# Reshaping a minibinder against SsrA-binding protein

The starting design is a 64-residue, three-helix minibinder set against bacterial SsrA-binding protein. Helix 1 meets a target strand, helix 2 lies along the target's C-terminal helix, and helix 3 touches both regions and nearby loops.

Target: MEANETVKVVAQNRKARHDYHVIQTYEAGISLLGTEVKSVREGHVNLRDAFARVHEGEVLLYSMGISAYRNRGYTEVDERRVRKLLLNRSEIRKIQRQVLEKGYTLVPLQVYFKGQYLKVELAVVQGKREYDKRVTKEEQQAKRELDREIKNRRKY

Starting design: DEIERQQKLLDELIDLAFEAVMKGSKEARREMLKIIREEDLTKGVLQAVRNAYNIFIKIKRRRQ

This is the structural model for those sequences.
């Protein structure tokens, strides 16, 4: 418990552990806009739709929701703007190899304060085979087309 | 240099997969499949695209 005296969890991606096999995790930093800091401290962070990827030597976090500052009823900041995760270069290279060689995907598991700094627990994951049975017939057909095109790449 | 080509192609494919699934873009889906057919992609990259596509499907279903 001593480590937790400096750690405060802001948000968790509770479904991620059910949806994925976690291969490895990384502690990443993240920069916030000043307008986002208050919302994050209040726990108004949504990780449900969030994912990350390696892009041009960086790790970018997509679709993490931070609620707009509510003072005026309008928001000028995209709540789901792309955010850069802060990792050292060797970590980024390892993540890139895991993605390119094994086809793993990146998702955030939780966001927390460690002291005064906001951190993201970034997971390298592999999807589980069970899918939501409520996928539409159009979505199923599109997925089968994708699977077929990938299968047609093998040598025969 | 081949790693950078594969990474750039993967980046494009994931952007297209996101548009195809999350925004329902049939044009993005067609372009994604075209790249898969026409470009020389490693098995890892192909698996990464497939996994990303499936993740986006799960996300879209949760929003609905």
């Amino acid at each position: 418990m001593e480590a937790n005296e400096t750690v405060k969890v802001v948000a968790q991606n509770r479904k991620a552990r059910h949806d994925y096999h976690v291969i490895q995790t990384y502690e990443a930093g993240i920069s916030l806009l000043g307008t986002e800091v208050k919302s994050v401290r209040e726990g108004h962070v949504n990780l449900r739709d969030a994912f990350a990827r390696v892009h041009e030597g960086e790790v970018l976090l997509y679709s993490m929701g931070i609620s707009a500052y509510r003072n005026r009823g309008y928001t000028e900041v995209d709540e789901r703007r792309v955010r850069k995760l802060l990792l050292n270069r060797s970590e980024i290279r390892k993540i890139q190899r895991q993605v390119l060689e094994k086809g793993y995907t990146l998702v955030p598991l939780q966001v927390y304060f460690k002291g005064q700094y906001l951190k993201v627990e970034l997971a390298v994951v592999q999807g589980k085979r069970e899918y939501d049975k409520r996928v539409t017939k159009e979505e199923q057909q599109a997925k089968r087309e994708l699977d077929r095109e990938i299968k047609n790449r093998r040598k025969y | 240099d081949e790693i950078e080509r594969q990474q750039k192609l993967l980046d494009e494919l994931i952007d297209l997969a996101f548009e195809a699934v999350m925004k329902g873009s049939k044009e993005a889906r067609r372009e994604m499949l075209k790249i898969i057919r026409e470009e020389d992609l490693t098995k890892g990259v192909l698996q990464a695209v497939r996994n990303a596509y499936n993740i986006f499907i799960k996300i879209k279903r949760r929003r609905q």

The structures here are modeled, so every effect on binding is a prediction, not a measurement. Each step mutates the best binder so far, the incumbent, and is judged against it.

## N54D+R61A

What happens when helix 3 gains an acid and loses an arginine? The calculation sees little difference. Asp54 turns a glancing contact with target Lys143 into a salt bridge. Ala61 still touches target Arg134 but gives up the hydrogen bond to its backbone, the contact with Val135 and the salt bridge to Glu139. The effects may cancel, or both may be small. The starting design stays.

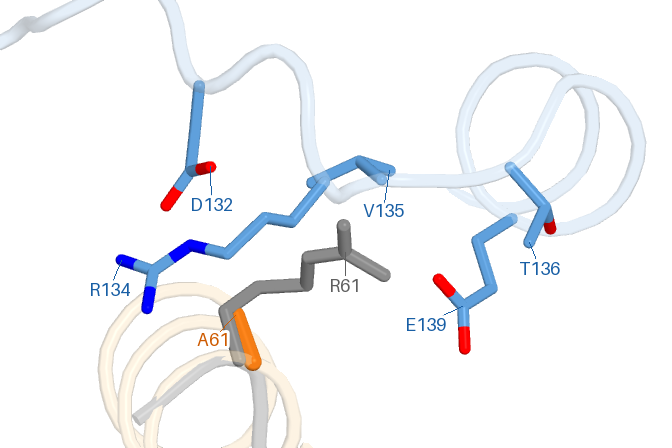
R61A, with the old side chain gray, the new one orange, and target residues including Arg134, Val135 and Glu139 blue. Here and below, any dashes link polar atoms that lie close in one sampled model; the text follows the consensus of the predictions, so the two can differ.

## R62Q

How does glutamine fare near the end of helix 3? It is computed to be about neutral and is not kept. A hydrogen bond replaces the salt bridge to target Asp19, and contact with target Arg48 disappears. New hydrogen bonds from binder Asp11 and Asn51 may compensate.

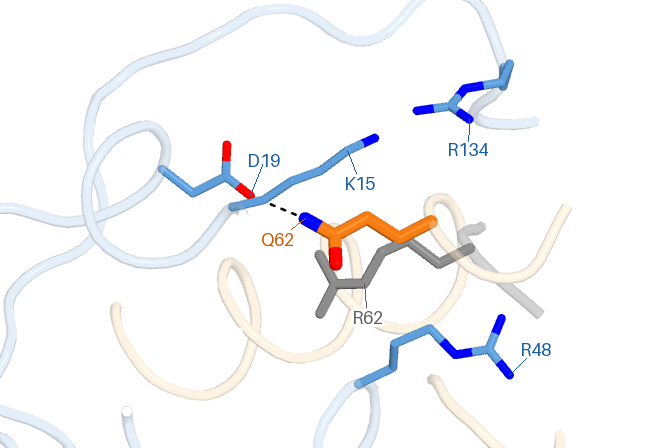
R62Q beside target Lys15, Asp19 and Arg48.

## D11N

What comes of turning an acid in helix 1 into its amide? A large predicted gain. Asp11 hydrogen-bonds to target His55, whereas Asn11 rests against target Arg53, bonds to it through the binder backbone, and also bonds to the backbone of target Val54. Unlike aspartate, asparagine has a side chain that donates hydrogen bonds, which plausibly suits this strand. Binder Arg29 also gains a salt bridge to target Glu145. D11N is carried forward.

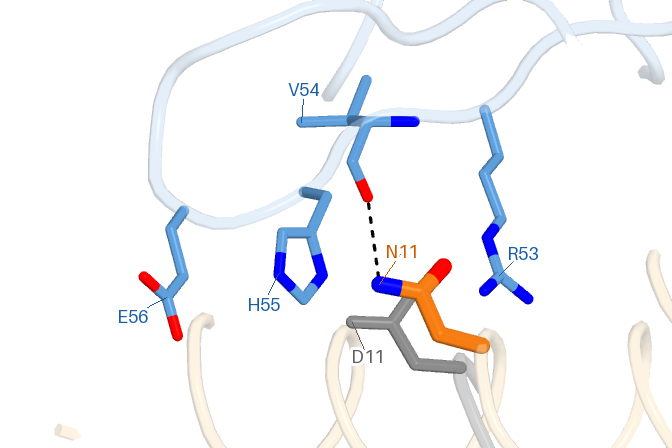
D11N with target Arg53, Val54 and His55.

## N51S

What if we shorten a polar side chain in helix 3? The calculation strongly disfavors it, so asparagine stays. In this incumbent, Asn51 hydrogen-bonds to target Thr105 and the backbones of Gly103, Val125 and Gly127, while touching Gln126. Serine keeps only the Thr105 bond, probably because it cannot span that network.

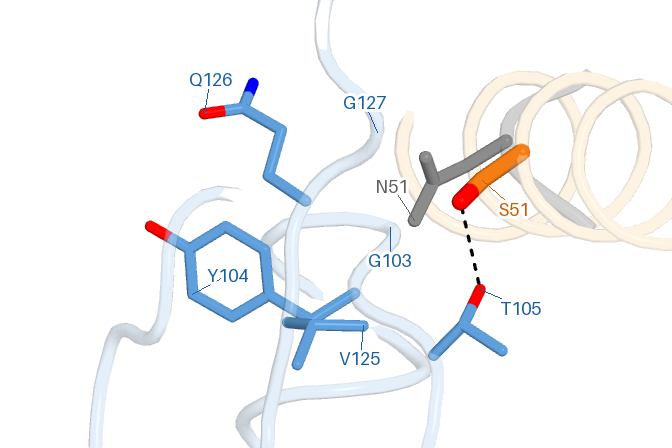
N51S among target Gly103, Thr105, Val125 and Gly127.

## R37T

Does threonine in place of this helix 2 arginine matter? Predicted binding hardly moves, and the incumbent stands. Arg37 lies against target Glu149 and forms a salt bridge with it; Thr37 instead bonds through its backbone to target Arg153. That salt bridge appears dispensable.

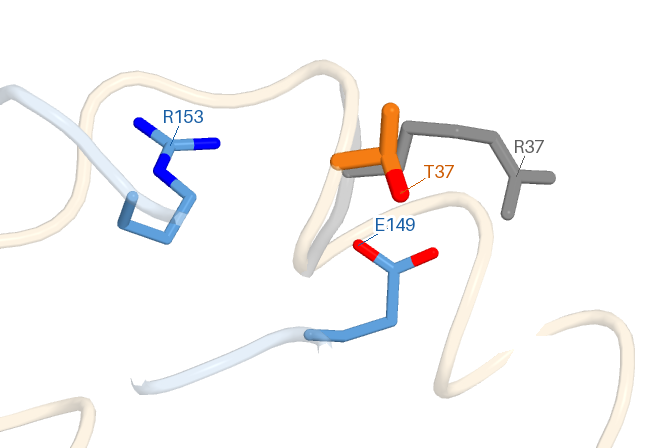
R37T near target Glu149 and Arg153.

## A48H

And a ring in place of a methyl group in helix 3? This is computed to be strongly unfavorable and is dropped. Ala48 sits against target Gly103. Histidine keeps that contact, reaches target Val99 and bonds to the backbone of Tyr104. Elsewhere, contacts with target Leu100 appear, but binder Lys26 loses target Glu138 and binder Tyr53 loses target Lys143. Perhaps the extra bulk shifts how the whole binder sits.

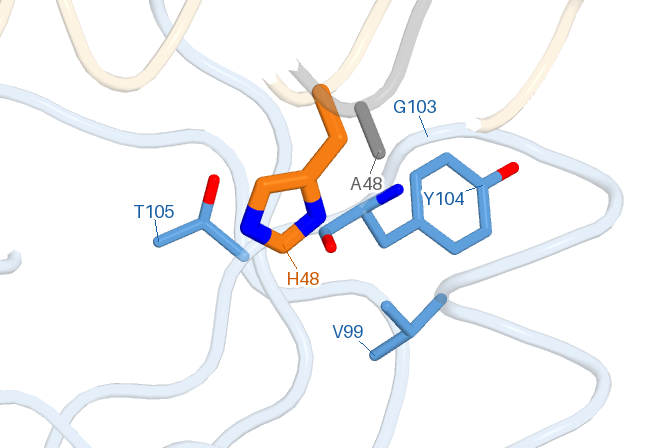
A48H with target Val99, Gly103 and Tyr104.

## K58N

What does asparagine do in place of lysine farther along helix 3? It is predicted to destabilize the complex greatly, so lysine remains. Lys58 lies against target Tyr20 and Gly127 and bonds to the backbone of target Lys128. Asn58 makes no lasting contact, which suggests that reach matters here.

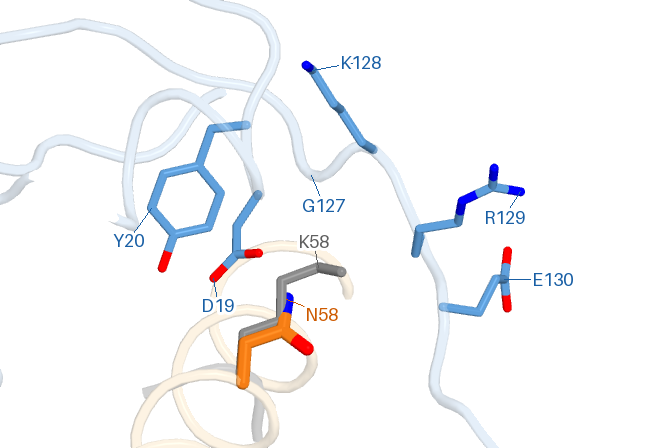
K58N near target Tyr20, Gly127 and Lys128.

## R37K

Does it matter which basic residue occupies binder position 37? Not appreciably in the calculation, and arginine is retained. Lysine still touches target Glu149 but loses the salt bridge, agreeing with the threonine result that this charge pair seems to add little.

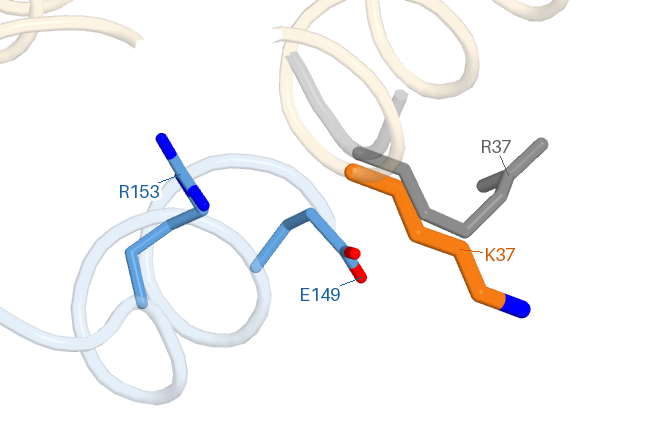
R37K beside target Glu149 and Arg153.

## R29N

What about shortening an earlier arginine in helix 2? The predicted effect is negligible, and the mutation is set aside. Arg29 contacts target Ala142 and pairs with Glu145, while asparagine only grazes them. Water competes for surface charges, which may explain why the loss costs so little.

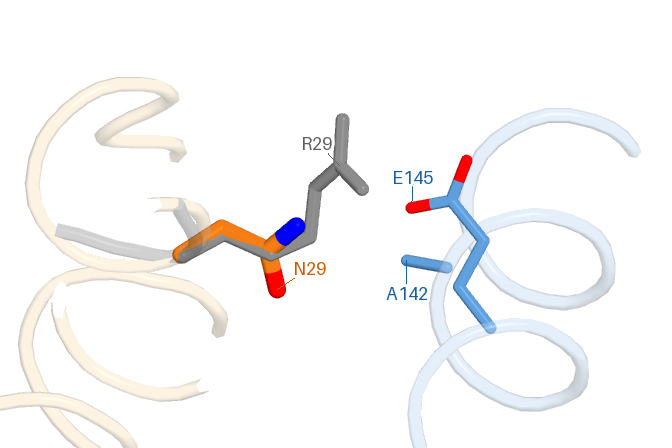
R29N with target Ala142 and Glu145.

## N11W

How does tryptophan fare at position 11 of helix 1? It brings a large predicted loss and is rejected. Asn11 hydrogen-bonds with target Arg53 and Val54, but the tryptophan variant cannot be placed reliably, so its contacts are unknown. Excess bulk and the missing amide are plausible causes.

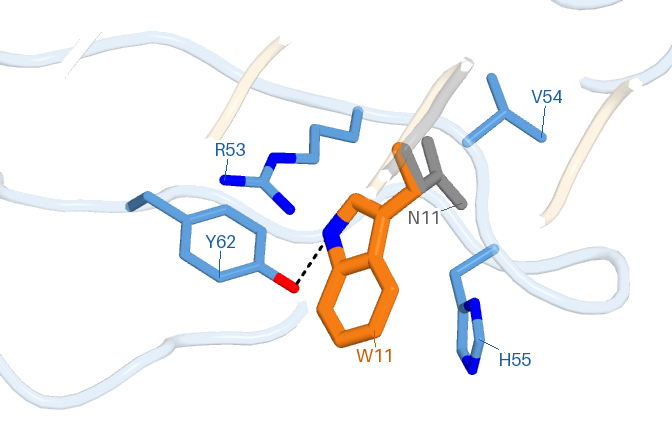
N11W near target Arg53, Val54 and His55.

## R62H

What does histidine offer near the binder's C terminus? The calculation favors it, and it joins the incumbent. Like Arg62 in this background, His62 touches target Lys15, but it trades the salt bridge with target Asp19 for a hydrogen bond. Glutamine makes that same trade in the starting design without benefit, so the contacts do not explain the gain.

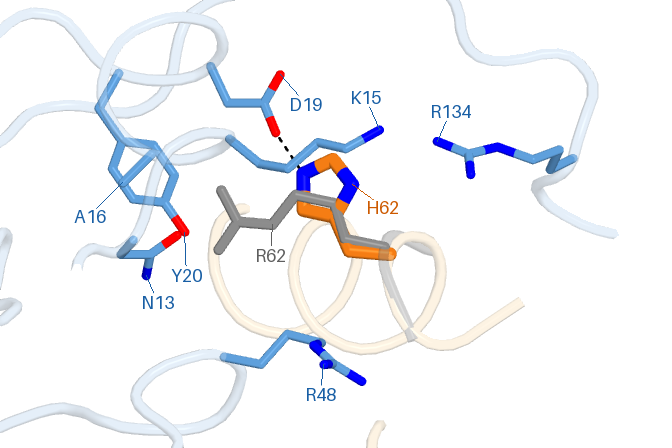
R62H among target Lys15, Asp19 and Arg48.

## K43E+A52M

What follows from pairing a charge reversal with a longer hydrophobic side chain in helix 3? The pair is predicted to stabilize the complex, and both mutations are kept. Neither lysine nor glutamate at position 43 holds a persistent target contact. Ala52 only brushes target Thr105, whereas Met52 settles against it and Phe51.

Elsewhere, binder Ile14, Thr42 and His62 gain contacts, while binder Asn51 loses its bonds to target Thr105, Val125 and Gly127. Better hydrophobic packing is an attractive explanation, but neither mutation is tested alone.

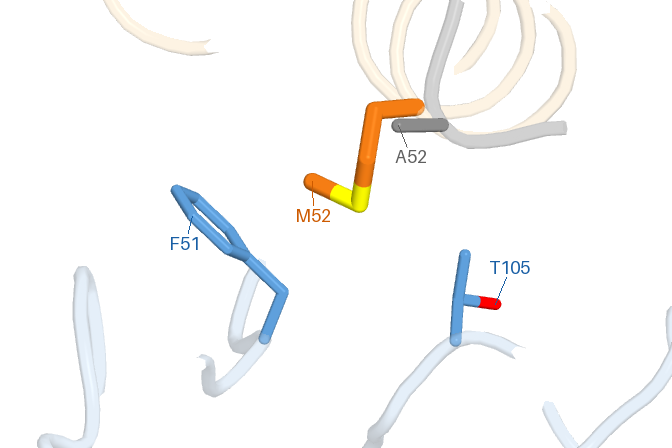
A52M beside target Phe51 and Thr105.

## R61K

How does lysine compare with arginine at position 61 of helix 3? They are computed to be about equal, so the incumbent holds. Lysine keeps contact with target Arg134 and Val135, loses the backbone hydrogen bond, and pairs with target Asp132 instead of Glu139. One acidic partner may serve as well as the other.

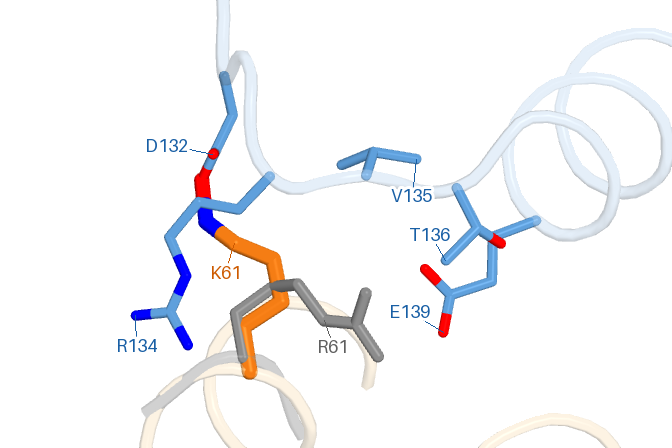
R61K with target Asp132, Arg134, Val135 and Glu139.

## Y53W

What does a larger aromatic ring do in helix 3? It yields no clear predicted change, and tyrosine stays. Both rings lie against target Lys143 and Leu146, and tryptophan also reaches Ala142. Tyrosine may already cover the useful surface.

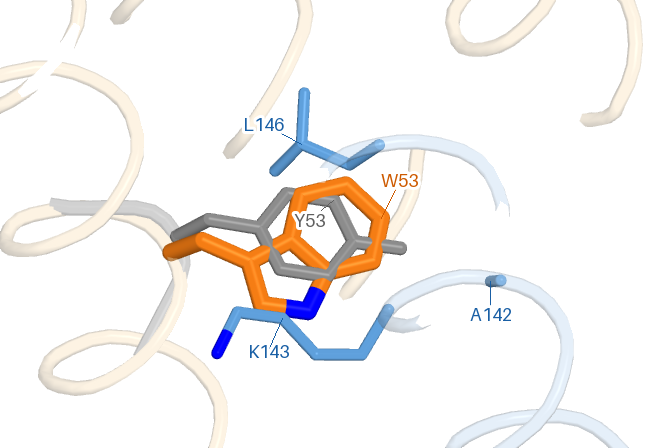
Y53W beside target Ala142, Lys143 and Leu146.

## N54K+R61K

And if helix 3 takes two lysines at once? The calculation is again indifferent, and neither is adopted. Lys54 makes fuller contact with target Lys143 than asparagine does, but brings like charges together. Lys61 keeps its contacts with target Arg134 and Val135 and loses the Glu139 salt bridge. Added packing may offset the poorer charge pairing.

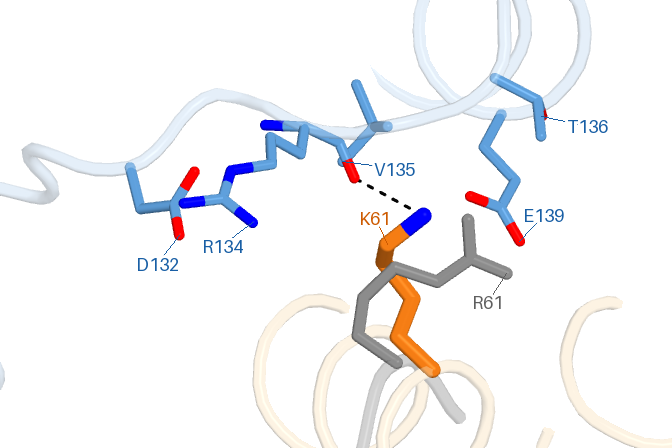
R61K near target Arg134, Val135 and Glu139.

## N51S on the current incumbent

What does serine at position 51 do now? This time predicted binding is essentially unchanged, and the incumbent stays. Asn51 now bonds only to the backbone of target Gly103, and serine just skims target Gly103 and Thr105. With the wider network already gone, there is probably less to lose. A new salt bridge from binder Glu43 to target Arg154 may also help, although binder Leu41 loses its bond to target Arg153. A mutation's cost can depend on its background.

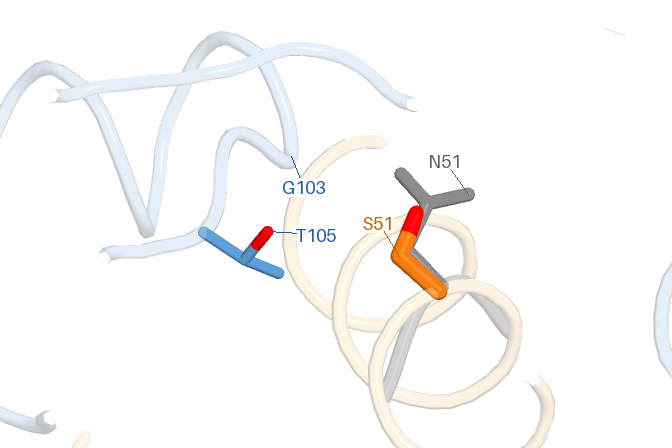
N51S with target Gly103 and Thr105.

## D11N+K43E+A52M+R62H

The best design carries these four mutations. It shows a large predicted gain over the start, and its interface is modeled with confidence.

Final design: DEIERQQKLLNELIDLAFEAVMKGSKEARREMLKIIREEDLTEGVLQAVRNMYNIFIKIKRHRQ

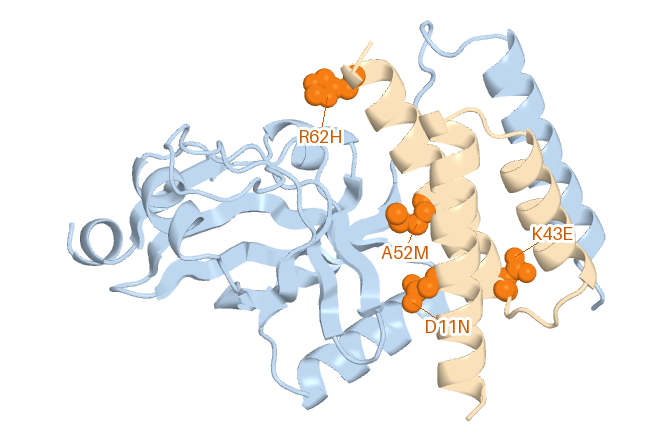
The whole final complex, with the target pale blue, the binder pale orange, and side chains that differ from the start as orange spheres.

So what does this target want? Against its Arg53 to His55 strand, the predictions favor a small amide at binder position 11 over an acid or a bulky ring. In helix 3 they favor a small residue at 48, lysine's reach at 58 and histidine at 62, along with methionine at 52 against target Phe51 and Thr105, tested only together with Glu43. Asparagine at 51 appears to matter when it holds a network of backbone hydrogen bonds.

Binder Leu33, Leu46, Tyr53, Ile55, Phe56 and Ile59 supply hydrophobic contact in the model, though of these only Tyr53 is varied. The salt bridges from binder positions 29, 37 and 61 appear individually replaceable. The predictions argue against adding bulk at 11 or 48, shortening 58, and assuming that more contacts mean a better design.